Biochemist: The target is ribosomal silencing factor RsfS from a Chloroflexota bacterium.

Target sequence: MSTNSELNNSDLLLNANIDIAHNAVDILADRQVSDIVLLDLTELSAFADYFVIGTVDNIRQARAVIDSIQKNLQINGTRIRPEGDPESGWVLMDTQDGLIIHLFSLDTRYHYDLEGLWSHGKEIVRVQ

Starting minibinder: MNRPEEVTQEGLDYYDRIIKEYGDDPLIVAYVKFLKKLFIEWVEKLLNHLDNEEMIYILISSAFRRGKQYVDHIIEIRKKEKNQ

The two are predicted to dock like this:
């Protein structure tokens, strides 16, 4: 019976905690972000486990959402740094734990259609 | 200027460096080769479907950071096994 030094594939995985993704959805919803989508990418990609995507109406709302994520979504003590620019209409927040949060203006969301690019992913949640 | 091809090459060079540094551990080598293949596929998907070079760069950078976490993870696992 030769099992001593073998590793199974589950030991090698770093899948994000889906509860953290749900917490991000709740934070966005509390800040009146519209059309919030949670996509499960765990069967499609090693480099992102979940996307949370939402639409903001203005730069002030985007900045308030970013601040709320930074204060209320804690992942192993790592501070989440926003990338992109609220003024450009696309902000990305990489939790470095497999969850990526995307905040779009409506026009920018329509233009890039990021959720169409991962349309084969499983939509877990949609909050209007 | 943040160019997708520059961060892509940085990622490929990183994986090649790890494969060389840990060349005596076949589990690490096999796993990191697999990660390198998946990284190439991720980059190709982004380049084929997005038209925003800045956001492509950001998403490749995100994937590279995640890949480094997987490399650290397999190294940690192998280190623990050597201490047993």

Structural biologist: All the structures and outcomes here are computed predictions, untested by experiment.

Biochemist: What does Y70L do in the binder's third helix?

Structural biologist: The mutant is predicted to bind worse. Tyrosine lies against target L13 and L14 and hydrogen-bonds to the L14 backbone. Leucine, smaller and without a hydroxyl, keeps only the L14 packing. The starting design remains the parent sequence.

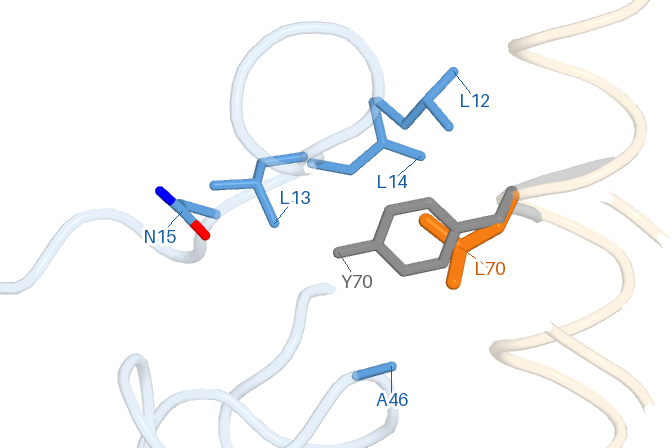
Y70L near target L12, L13 and L14, with the old side chain gray, the new one orange and target residues blue. These views use one predicted model apiece and draw its polar contacts as dashes; a bond that most other predictions lack is treated as absent in the text.

Biochemist: What about F39N, D51S and L59F together?

Structural biologist: They are predicted to be very damaging and are dropped. Originally, binder F39 rests on target F47, binder L59 meets target W90 and L92, and the binder's loop residue D51 grazes target H111 and Y112. The mutant cannot be placed reliably, so its contacts are unknown.

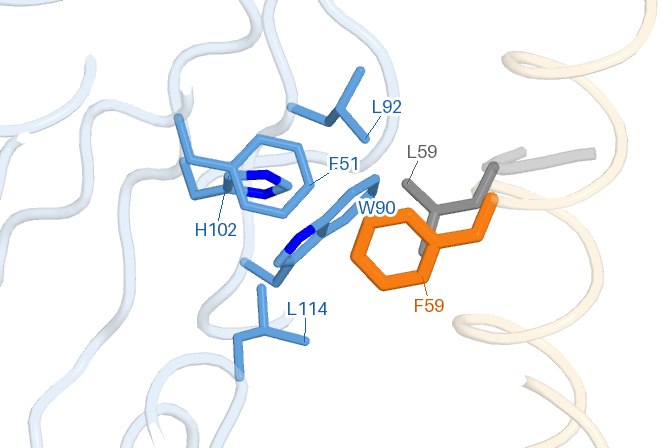
L59F among target W90, L92 and H102.

Biochemist: And A30E, in the second helix?

Structural biologist: The modelled interaction gets stronger, and A30E joins the parent sequence. The contacts don't explain why: neither side chain consistently touches the target, and binder L27 loses its packing against target L7.

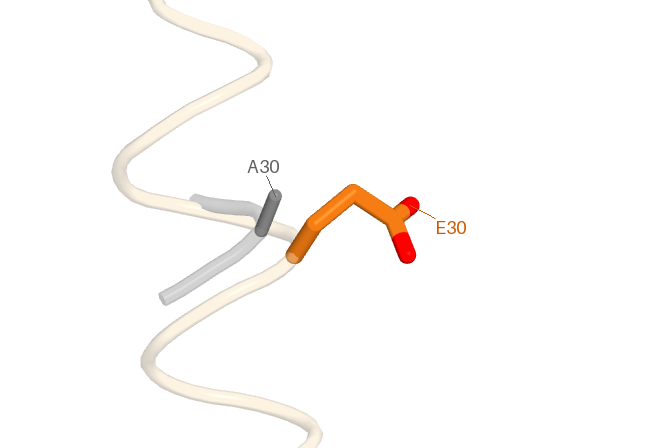
A30E, with no target residue close enough to draw.

Biochemist: How does D51L fare in the loop?

Structural biologist: It is predicted to bind much worse, so aspartate stays. In the current parent sequence, D51 hydrogen-bonds to target H111. Leucine's side chain cannot do that and finds no lasting contact of its own.

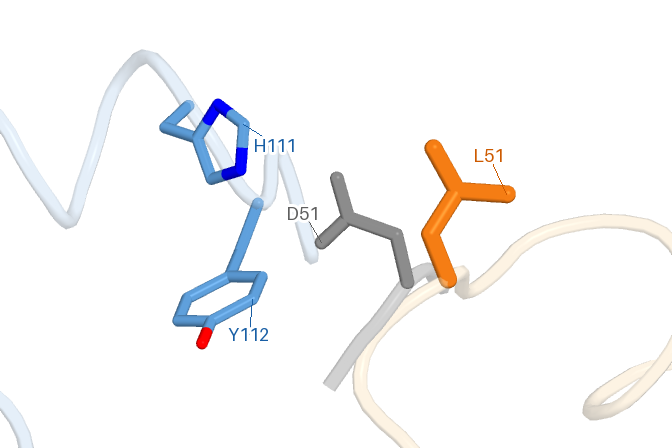
D51L beside target H111 and Y112.

Biochemist: What happens with Y31M plus R66N?

Structural biologist: The modelled interaction gets far weaker, and neither is kept. Binder Y31 normally covers target L12, while binder R66 touches target L14 and F47, bonds to the L14 backbone and forms a salt bridge with target D49. Shorter, neutral asparagine probably cannot replace that network, but there is no trustworthy placement of the mutant, and either change could be responsible.

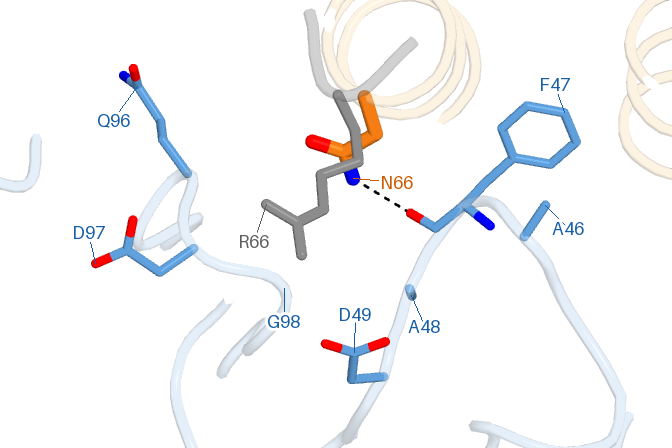
R66N near target F47, D49 and D97.

Biochemist: And E54Y with A63F, both in the third helix?

Structural biologist: The pair is predicted to be tolerated, without benefit, so the parent sequence stands. Position 54 goes from brushing target G84 to hydrogen-bonding with target E83, and position 63 adds target W118 to its F47 contact. Binder K45, however, loses its hold on target L117 and W118, perhaps cancelling the gains.

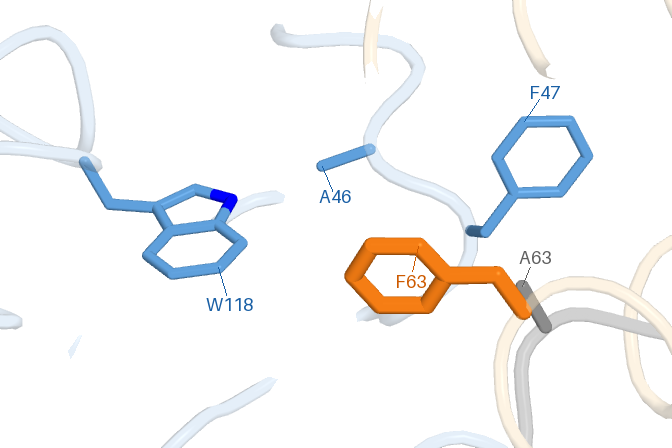
A63F beside target A46, F47 and W118.

Biochemist: What does H49M do in the second helix?

Structural biologist: It is predicted to be severely damaging, so histidine stays. Methionine keeps histidine's contact with target L117 and adds W118, but binder K45 lets go of target L117, and binder D51 loses its bond to target H111. The extra nonpolar contact seems a poor exchange.

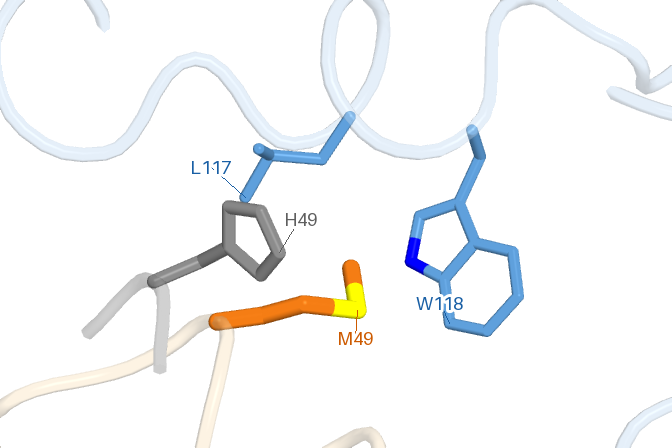
H49M next to target L117 and W118.

Biochemist: How about Y15L with S62M?

Structural biologist: Predicted binding is about the same, and neither carries forward. In the first helix, position 15 loses a glancing contact with target F47. In the third, methionine trades serine's hydrogen bond to target D94 for packing against D94 and I100.

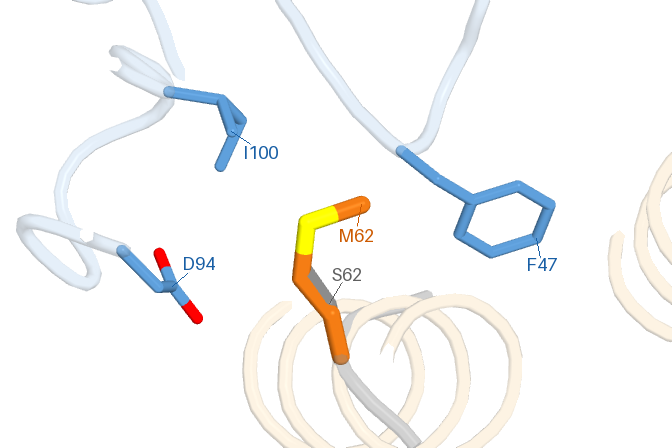
S62M with target F47, D94 and I100.

Biochemist: And E54I?

Structural biologist: The modelled interaction is essentially unchanged, so the parent sequence stays. Glutamate only skims target G84, and isoleucine has no consistent partner, suggesting that this position contributes little.

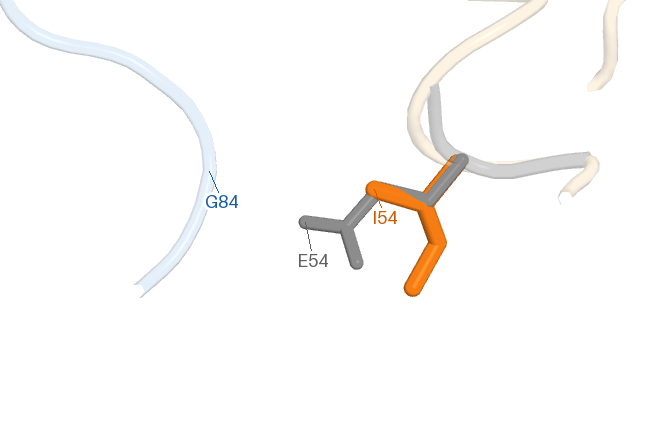
E54I near target G84.

Biochemist: What about R78H, further along that helix?

Structural biologist: It is predicted to be tolerated but no better, and is not adopted. Neither residue steadily engages the target. Nearby, binder H73 replaces binder Y70 against target L13, apparently an even trade.

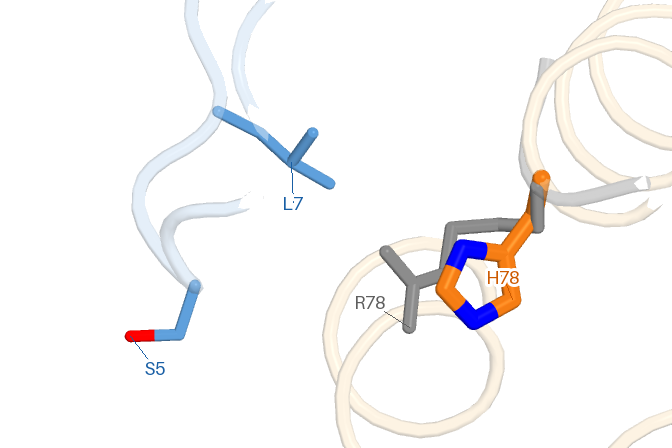
R78H with target S5 and L7.

Biochemist: What comes of combining G67I and Y70L?

Structural biologist: This mutant is predicted to bind far worse and is discarded. Isoleucine presses on target F47, which glycine hardly reaches, while position 70 keeps target L14 but loses L13. Branched bulk in place of glycine may crowd the interface, though that change isn't tested alone.

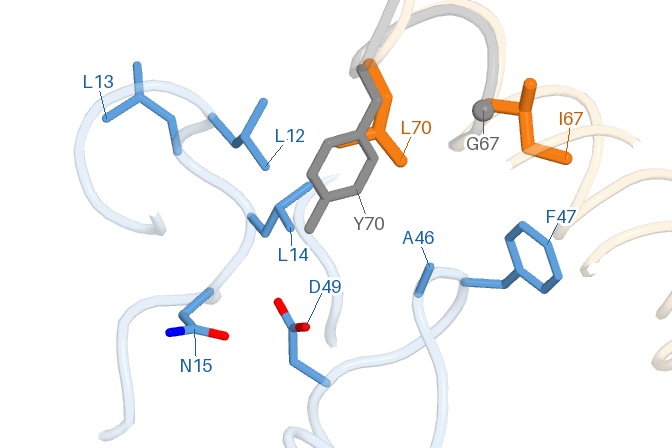
G67I and Y70L near target L13, L14 and F47.

Biochemist: Back in the loop, what does D51Q do?

Structural biologist: The modelled interaction becomes much weaker, so D51 remains. Glutamine loses the bond to target H111 and merely grazes Y112, although binder H49 gains bonds to the target backbone. Together with D51L, this suggests that the site prefers a short, acidic side chain and that polarity alone is insufficient.

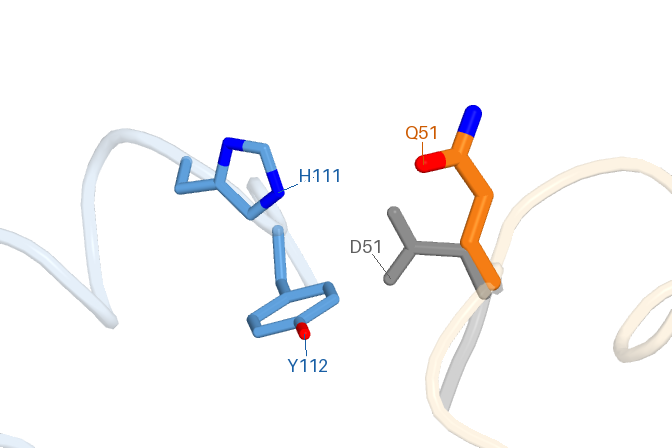
D51Q beside target H111 and Y112.

Biochemist: And L27M together with Y70L?

Structural biologist: The combination is predicted to be advantageous, and both enter the parent sequence. In the second helix, methionine settles against target L7, which leucine scarcely reaches. Binder L70 again keeps target L14 and loses L13, but now also meets A46. Since the earlier mutants containing Y70L fare worse, its effect may depend on its surroundings, or L27M may outweigh its cost.

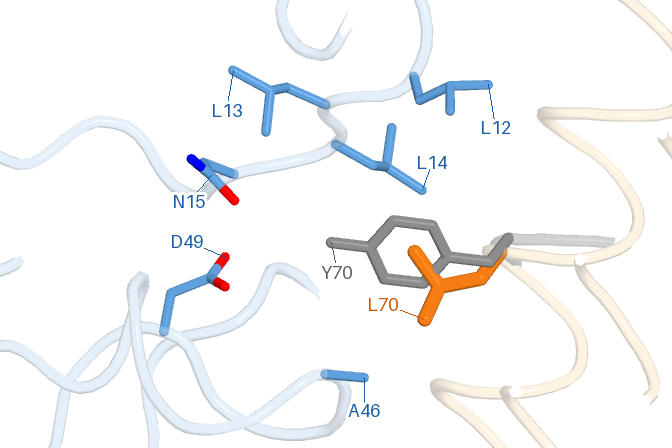
Y70L among target L13, L14 and A46.

Biochemist: How do L35I and A63L fare?

Structural biologist: They are predicted to be highly damaging and are left out. Position 35 goes from faint contact with target A46 and F47 to resting on F47, which position 63 touches before and after. Elsewhere, packing against target W90, L92 and W118 is reduced. Reshaping the fit around F47 may unsettle these other patches.

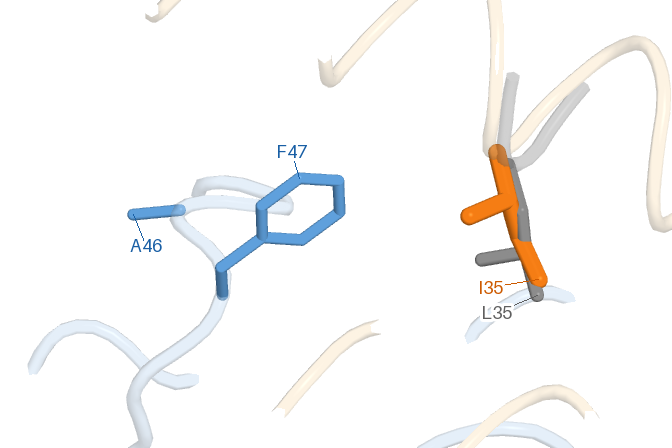
L35I beside target A46 and F47.

Biochemist: What about K45Y with L46H, in the second helix?

Structural biologist: Predicted binding is much worse, so the parent sequence holds. Tyrosine preserves lysine's contacts with target L117 and W118, and histidine engages W118 more than leucine does. The cost may lie in the binder's loop, where L50 leaves target W90 and Y112 for L117, and binder D51 loses its bond to target H111.

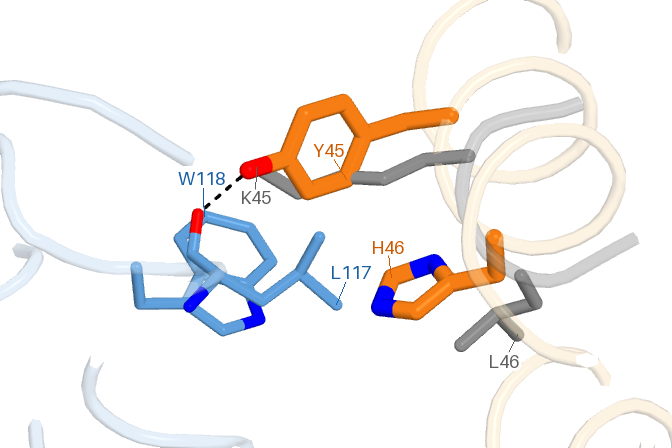
K45Y and L46H next to target L117 and W118.

Biochemist: And L38N, S62Y and H73K together?

Structural biologist: The modelled interaction gets stronger, and all three are kept. Binder N38 retains leucine's contact with target F47 and adds packing and a backbone hydrogen bond at A46. Binder Y62 gives up serine's bond to target D94, but lies against F47, D94 and I100 and bonds to the F47 backbone. Binder K73 stays on target L14, losing histidine's bond to the D11 backbone.

The binder also shifts, bringing its E30 onto target L7 while losing some packing on target W90 and L92. Pairing with the target loop's exposed backbone plausibly helps, but no single change can take the credit.

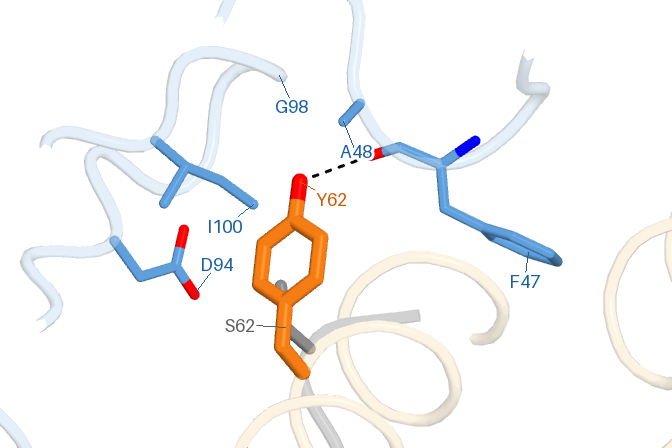
S62Y among target F47, D94 and I100.

Biochemist: Which design is best overall?

Structural biologist: That mutant, carrying L27M, A30E, L38N, S62Y, Y70L and H73K. It is predicted to bind far better than the starting design, with a confidently modelled interface.

Final sequence: MNRPEEVTQEGLDYYDRIIKEYGDDPMIVEYVKFLKKNFIEWVEKLLNHLDNEEMIYILISYAFRRGKQLVDKIIEIRKKEKNQ

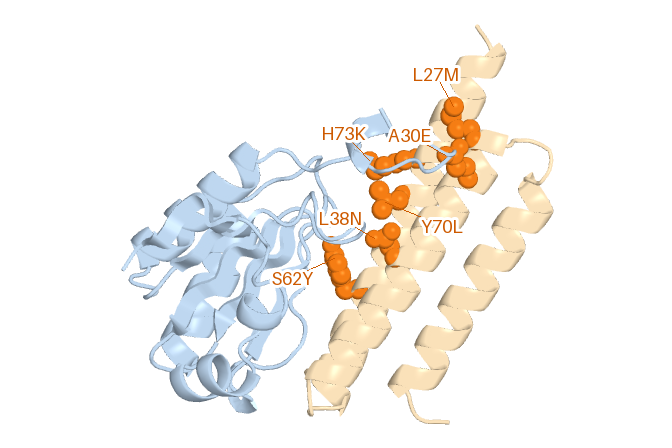
The final complex, with the target pale blue, the binder pale orange and side chains that differ from the start as orange spheres.

Biochemist: So what does this target want from a binder?

Structural biologist: The predictions favor enclosing target F47 with the binder's aromatic F39, W42 and Y62, while N38 and Y62 supply polar groups for that target loop's backbone. Nonpolar M55, I58 and L59 on the binder cover the target's W90 and L92 patch, and positively charged binder R65 pairs with target E83 and D94. Binder Y31, F34, L70 and I74 offer hydrophobic surfaces to target L7, L12 and L14.

They also favor keeping the binder's K45 and H49, which bond to the target backbone, and its short, acidic D51 facing target H111. Avoid replacing D51 with leucine or glutamine, or H49 with methionine. Be wary of added branched side chains around target F47, though that evidence comes from paired changes. Finally, judge a new contact alongside what is lost elsewhere, because extra local packing often leaves predicted binding unchanged or weaker.